User: The target is a bacterial sulfotransferase family protein, possibly just one domain of it, and the binder is a nanobody of 120 residues.

Target sequence: MPENDEFITIVSGLPRSGTSMMMQALEAGGIPILTDHIRSADVDNPRGYYEFEAVKKTKEDPSWLQQAPGKAVKMIYRLLYDLPEDRNYHVIFMDRPLEEVIASQKKMLERLGKKGGGIPDEAMIKAFEKELAAFDSWISTKKNFSVLHIEHRKMIEQPLEQCRLIADFLDGRVDPQKMAEVVDPTLHRNVKQ

Starting nanobody: QVQLVESGGGLVQPGGSLRLSCAASGFPISDSSMTWVRQAPGKGPEWIAVIYRSGKTFRTDSTKGRFTISRDNAKNTLYLQMTSLKPEDTALYYCAKSNPTYRGGGLYYRGPGTQVTVSS

Predicted starting complex, target first:
């Protein structure tokens, strides 16, 4: 294994839980971001600038991890099961009420002209709760994962406080003031040097 | 068992200096990020400075560069060097060990604090 102070930062959670906002904040805080260069030229892509397609094939080809230490990458929670045990991961897990997540996903599908499977919200909530509980149980047994949960609403309402927790979790690799200014620009007055 | 004990506070005139100490036991101070916080009467806690495991530091702008955090790993002791003290710096100062994780619910240990009073 690499030295204990060399880790890969992962922003995770359900889709629509605030992971893109967190990636933007981390980048502003000074941590390098692992993302696709080809996708950065497509400004009409509604998924944003922070996707890295290689993560989707991690089980078959984990070679992208070679360049990942010291950087941050976005991965939905289901992909974390595919990560090898010979590397250290610091996961920032975005929490958002499942009702809000499902509503946001439905709005996105409508904008893209797609229809869901007609599953009632209550059934989807129960399915996600079961999947998240299984994920939490699995990751709690893994010594190479450290997990920090960040509530989406707290990040919006108290960004500097939350960003200080994140900077502590990442061992000072990000500037929490610069992160917080992405979320609340009214904090932007203390840029010196 | 984690224990943090602050010392070095007291009464000081404006413009004076103090060095606060935080003696840690139960863990190597170099294995955790360490923070100074102050709480003035009738106010909420105010974060002052942090030192990370790497030795990198951040500090609040509100003290305008007058306070410097440091540590001595051999003595297992955290420090806050305070200069050009002002009456507005009057507060209870305490150190904190912070290691937030999902499993630990963000364990947070603090000491009882040391009083700093800046008065003419």
């Amino acid at each position: 294994m690499p030295e204990n102070d060399e880790f890969i930062t992962i922003v995770s959670g359900l889709p629509r839980s605030g992971t893109s906002m967190m990636m933007q904040a981390l980048e502003a805080g000074g941590i390098p971001i692992l993302t696709d260069h080809i996708r950065s030229a497509d400004v009409d892509n509604p998924r944003g600038y922070y996707e890295f397609e290689a993560v989707k094939k991690t089980k078959e080809d984990p070679s992208w991890l070679q360049q990942a230490p010291g950087k941050a990458v976005k991965m939905i929670y289901r992909l974390l099961y595919d990560l090898p045990e010979d590397r250290n991961y610091h996961v920032i897990f975005m929490d958002r009420p499942l009702e809000e997540v499902i509503a946001s996903q439905k709005k996105m599908l409508e904008r893209l002209g797609k229809k869901g499977g007609g599953i009632p919200d209550e059934a989807m909530i129960k399915a996600f709760e079961k999947e998240l509980a299984a994920f939490d149980s699995w990751i709690s047994t893994k010594k190479n994962f450290s997990v920090l949960h960040i509530e989406h609403r707290k990040m919006i309402e108290q960004p500097l406080e939350q960003c200080r927790l994140i900077a502590d979790f990442l061992d000072g690799r990000v500037d929490p003031q610069k992160m917080a200014e992405v979320v609340d620009p009214t904090l932007h007055r203390n840029v010196k040097q | 068992q984690v224990q943090l004990v602050e010392s070095g506070g007291g009464l000081v005139q404006p413009g004076g200096s103090l060095r606060l100490s935080c003696a840690a036991s139960g863990f190597p101070i170099s294995d955790s990020s360490m923070t100074w916080v102050r709480q003035a009467p009738g106010k909420g806690p105010e974060w002052i400075a942090v030192i990370y495991r790497s030795g990198k530091t951040f500090r609040t702008d509100s003290t305008k560069g007058r306070f410097t955090i440091s540590r001595d790993n051999a003595k297992n002791t955290l420090y806050l060097q305070m200069t050009s003290l002002k009456p507005e710096d009057t507060a209870l100062y305490y150190c904190a060990k912070s290691n937030p994780t999902y499993r630990g619910g963000g364990l947070y240990y603090r000491g009882p604090g040391t009083q700093v009073t800046v008065s003419s």

Where does the nanobody sit?

Model: The modelled site spans target helix residues D136, S140, R164, L165, A167, D168, F169 and P176, strand residues H90 and V147 to H149, and loop residues D171, G172 and D175. Numbering runs sequentially along each chain, without an antibody scheme. Every structure and every effect on binding here comes from computation, not from experiment.

The binder's S33 in CDR1 and S98 in CDR3 hydrogen-bond to target D168. In CDR2, Y52 and F58 lie against the target, R53 forms a salt bridge with target D171, and K56 hydrogen-bonds to the backbone of target G172. Framework W47 rests on target R164. Each swap is made on the template, meaning the best design so far.

User: Binder S33 hydrogen-bonds to target D168. Does S33N make the association less stable?

Model: No, predicted stability is about the same, and the template keeps S33. The asparagine hydrogen-bonds to target D171 and to both the side chain and backbone of D168. However, binder Y52 loses its contact with D168, and binder R53 its backbone hydrogen bond to D171, so gains and losses may cancel.

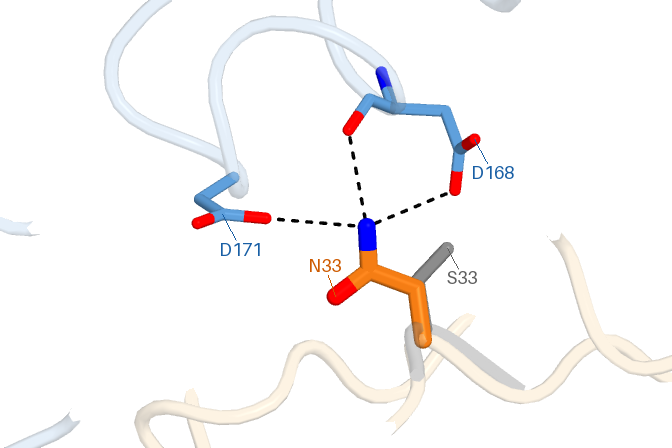
S33N is shown with target D168 and D171, with the old side chain in gray, the new one in orange and target residues in blue. These views use one predicted model apiece and draw its polar contacts as dashes; only those that persist from model to model count as bonds in the text.

User: In CDR3, P100 only grazes target F169. Would P100R tighten or loosen the grip on the target?

Model: Loosen it, by prediction. This design has no reliable pose, so its contacts are unknown. A charged side chain may be a poor match for the hydrophobic surface around target F169.

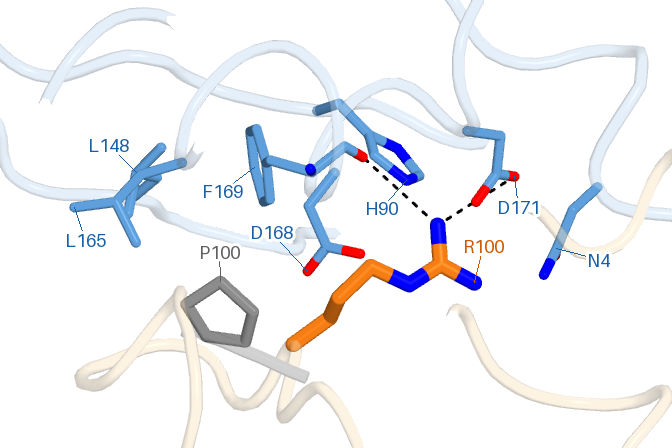
P100R is shown with target residues including L148, L165, D168 and F169.

User: Binder R103, also in CDR3, makes no consistent target contact. How does R103T alter the interaction?

Model: The computed interaction is diminished, and the binder's placement becomes uncertain. The contacts do not explain this, though losing a positive charge could matter against a site rich in aspartates.

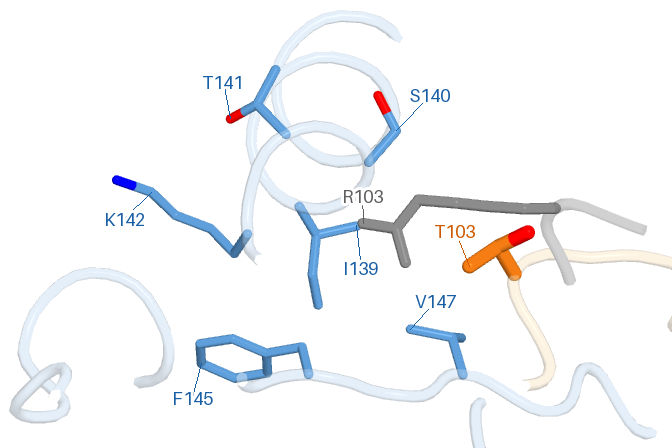
R103T is shown with target I139 to K142, F145 and V147.

User: Would you expect R103D, which reverses the charge of that same unengaged arginine, to destabilise the complex?

Model: Yes, the complex is predicted to be destabilised, so R103 stays. No dependable pose emerges. A neutral and an acidic replacement both fare worse, which suggests that the arginine's charge or reach is useful even without a fixed partner.

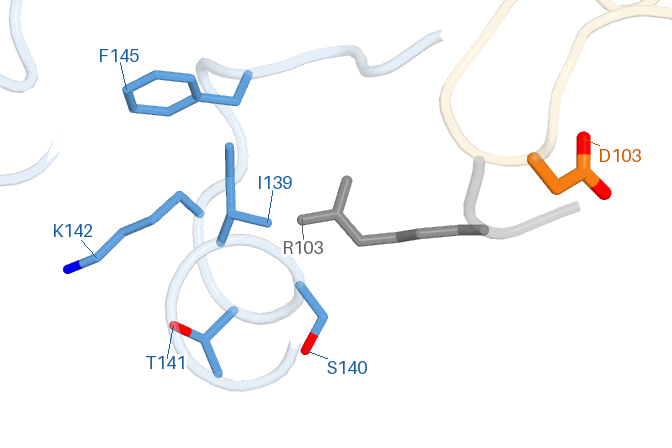
R103D is laid onto the template's pose, beside target I139 to K142 and F145.

User: In CDR2, Y52 lies against target A167, D168, D171 and G172. Does Y52T make the association less stable?

Model: Yes, the modelled association becomes less stable, and the binder cannot be placed with confidence. Threonine keeps a hydroxyl but is probably too short to cover this stretch, where the target's helix runs into a loop.

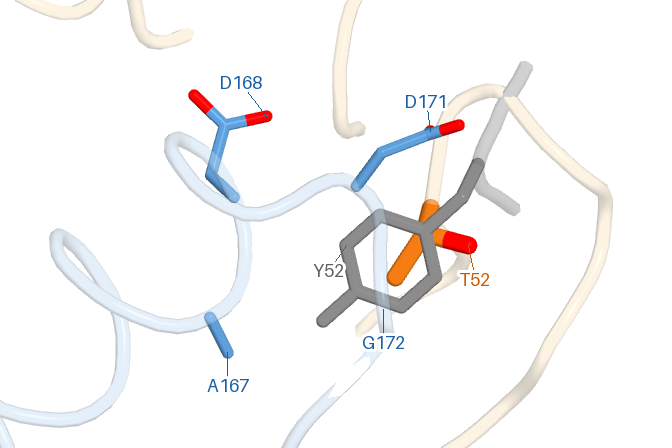
Y52T is shown with target A167, D168, D171 and G172.

User: Two of the target residues under that tyrosine, D168 and D171, are acidic. Would Y52R tighten or loosen the grip?

Model: It is expected to loosen it, and the template keeps Y52. There is no trustworthy pose to inspect, but a complementary charge apparently cannot replace the fit of the tyrosine.

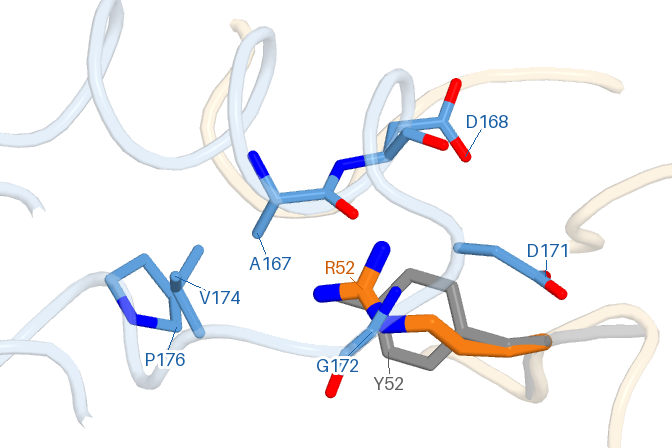
Y52R is laid onto the template's pose, with target A167, D168, D171, G172, V174 and P176.

User: T101 in CDR3 brushes target V147. What does T101V do to the interaction?

Model: It diminishes the predicted interaction and leaves the pose unresolved. Valine is nearly the same shape, with a methyl in place of the hydroxyl. That hydroxyl may help the loop face water or hold its shape, though the contacts do not settle it.

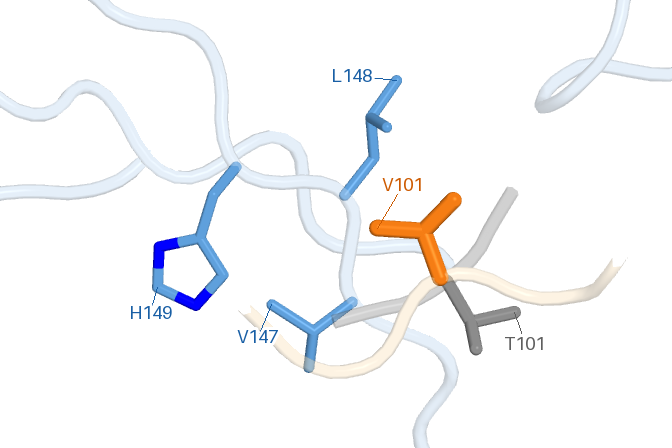
T101V is shown with target V147, L148 and H149.

User: Binder N99 has only a marginal contact with target D168. Would you expect N99F to destabilise the complex?

Model: Yes, the prediction is a less stable complex, with no well-defined pose. A bulky nonpolar ring may sit poorly beside a carboxylate, or it may disturb CDR3. The starting design remains the template.

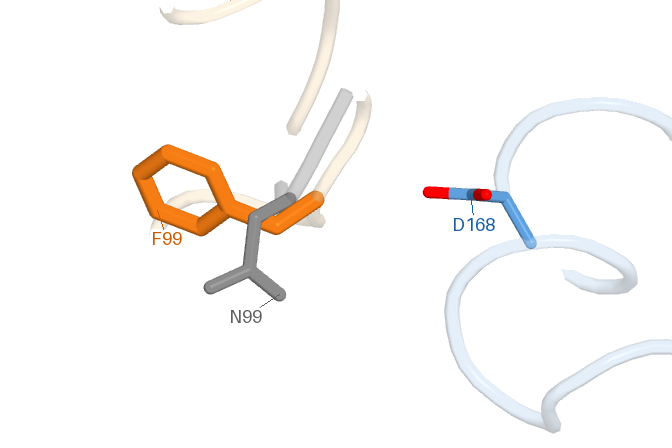
N99F is shown with target D168.

User: Y102 in CDR3 skims the target strand at V147, L148 and H149. Does Y102K make the association less stable?

Model: No, the computed association becomes more stable, and this design becomes the template. The lysine itself only grazes target H149, but the pose shifts, and binder R103 now forms salt bridges with target D95 and D136. The gain may therefore be indirect, with a flexible, positive side chain letting the loop settle nearer an acidic patch.

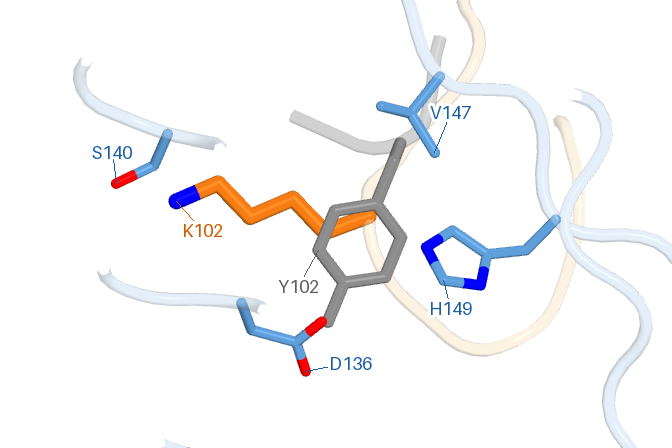
Y102K is shown with target D136, S140, V147 and H149.

User: Besides those salt bridges, binder R103 now leans on target H149. Would R103W tighten or loosen the grip?

Model: Loosen it, according to the prediction, and no convincing pose remains. Tryptophan is large enough to lie against a histidine but cannot form salt bridges with aspartates. As with threonine and aspartate here, losing the long, positive side chain is the likely cost.

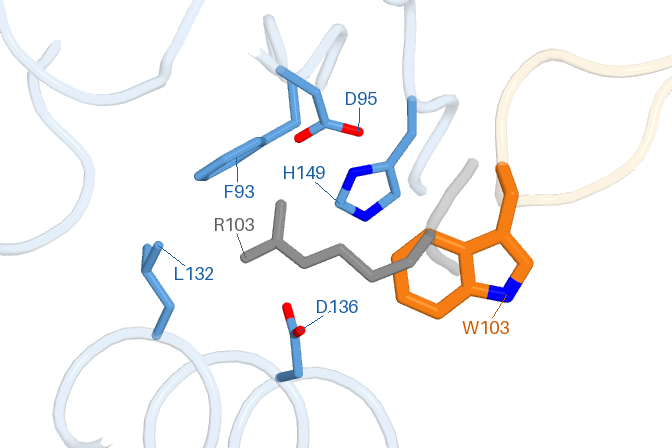
R103W is shown with target F93, D95, L132, D136 and H149.

User: In this template, binder Y52 rests on target A167, D171 and G172. How does Y52F alter the interaction?

Model: The modelled interaction is diminished, and the placement is unreliable. Only the hydroxyl is removed, so a ring alone seems insufficient on this polar surface, although no specific hydrogen bond accounts for the loss. Taken with Y52T, this suggests that the position needs ring and hydroxyl together.

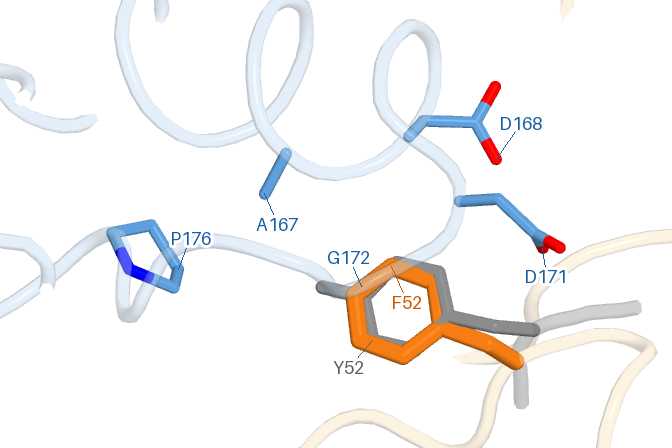
Y52F is shown with target A167, D168, D171, G172 and P176.

User: Binder P100 now sits against target F169. Would you expect P100F to destabilise the complex?

Model: No, the complex is predicted to be far more stable, and P100F joins Y102K in the template. The phenylalanine keeps the contact with target F169 and also reaches L148 and D168. Its ring probably buries leucine and phenylalanine surface that proline is too small to cover. Arginine's poorer showing here, albeit on the starting design, suggests that nonpolar character matters as well as size.

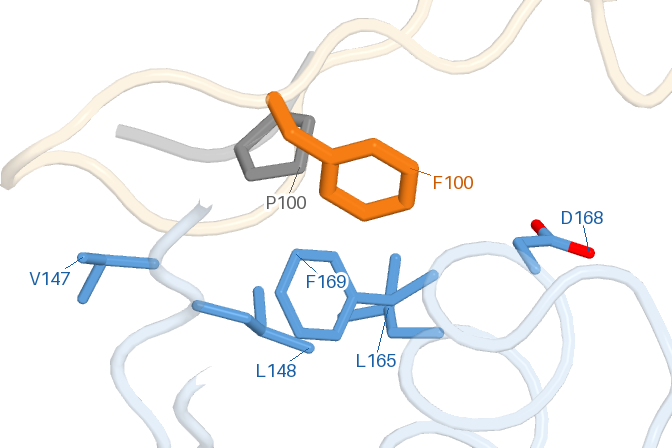
P100F is shown with target V147, L148, L165, D168 and F169.

User: F58 in CDR2 lies on target P176 and Q177. Does F58W make the association less stable?

Model: No, the predicted association becomes more stable, and the template takes on F58W as well. The pose shifts again, leaving the tryptophan in only faint contact with target D175. Its own contacts do not explain the gain, which may come from how the rest of the binder is reseated.

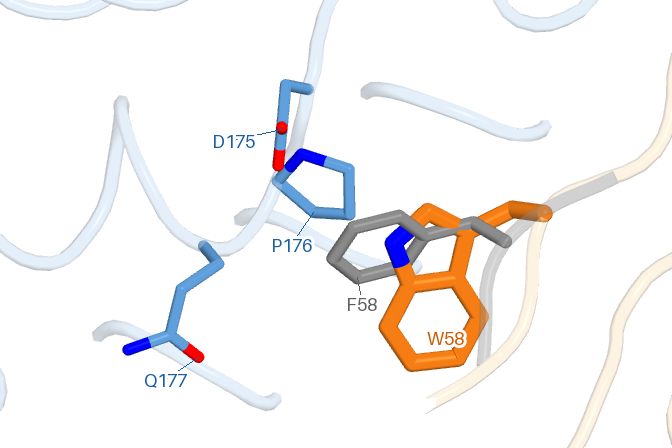
F58W is shown with target D175, P176 and Q177.

User: P28 in CDR1 has no lasting contact with the target. Would P28T tighten or loosen the grip?

Model: Neither, as far as the prediction can tell, so P28 stays. Threonine finds no regular partner either, probably because this position lies outside the interface.

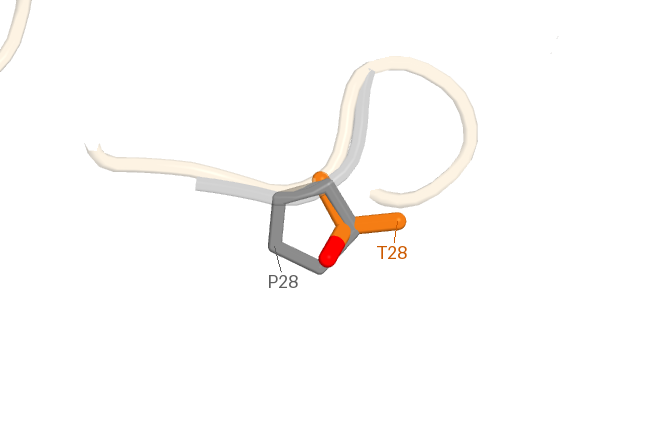
P28T is shown with no target residue close enough to be drawn.

User: S54 in CDR2 lightly contacts target D171. How does S54H change the interaction?

Model: The computed interaction is diminished, and the template keeps S54. The histidine presses against target D171 and hydrogen-bonds to its backbone, so the contacts alone do not explain the loss. Crowding, or the cost of stripping water from polar groups, may outweigh the new bond.

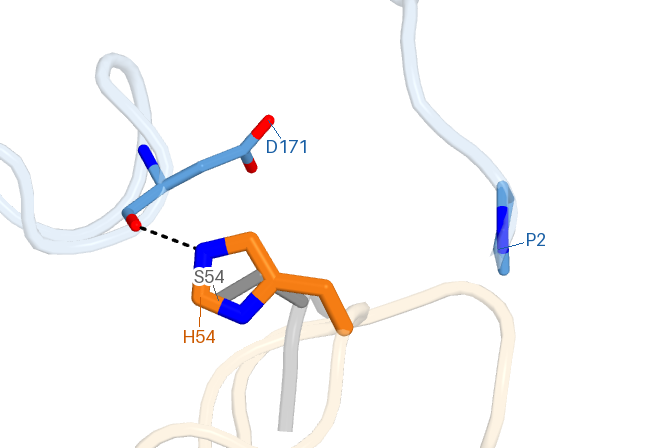
S54H is shown with target P2 and D171.

User: Binder Y52 once more covers target A167, D168, D171 and G172. Would you expect Y52R to destabilise the complex on this template?

Model: Yes, the modelled complex is far less stable, and the swap is not kept. The arginine forms a salt bridge with target D171, but in a different pose and without the tyrosine's broad contact. An ion pair seems a poor trade for that fit, in line with the same swap on the starting design.

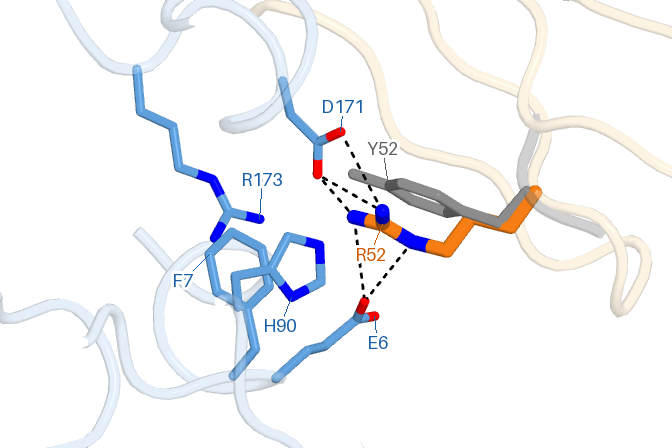
Y52R is shown with the old binder laid onto the new pose, near target E6, F7, H90, D171 and R173.

User: Which design is best overall?

Model: The one carrying F58W, P100F and Y102K. It is predicted to bind far better than the start, and its modelled interface is moderately confident.

Its sequence: QVQLVESGGGLVQPGGSLRLSCAASGFPISDSSMTWVRQAPGKGPEWIAVIYRSGKTWRTDSTKGRFTISRDNAKNTLYLQMTSLKPEDTALYYCAKSNFTKRGGGLYYRGPGTQVTVSS

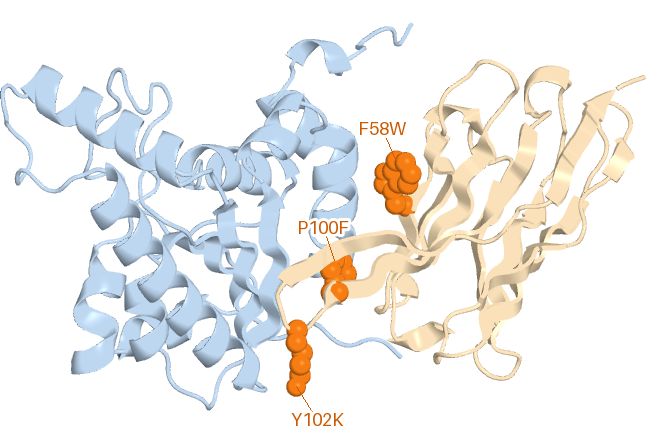
The whole final complex is shown with the target in pale blue, the binder in pale orange and the side chains changed by F58W, P100F and Y102K as orange spheres.

User: What does this target want from a binder?

Model: The predictions favor aromatic side chains around the target helix that carries D168, with polar and positive groups along the adjoining loop. Binder position 100 suits a hydrophobic ring, with F100 covering target L148, L165, D168 and F169 in the best design. Position 52 suits tyrosine, which spans target A167, D168, D171 and G172 and outperforms threonine, arginine and phenylalanine.

Around these, binder R53 pairs with target D171, binder K56 bonds to the backbone of target G172, and binder W47 rests on target R164. The binder's S33 and S98 lie against target D168, while its Y108 hydrogen-bonds to that aspartate and contacts target L165. Binder G104 joins target H149 backbone to backbone. Of these supporting positions, only 33 is tested by a swap.

The predictions also favor lysine at binder position 102 and tryptophan at 58, perhaps through their effect on the pose. Arginine at 103 beats every replacement tried on earlier templates, although it is not among the best design's main contacts. They disfavor arginine at 100, phenylalanine at 99, valine at 101 and histidine at 54. Above all, they argue against giving up close aromatic contact for a new bond to target D171, since none of the swaps seen to add one improves predicted binding.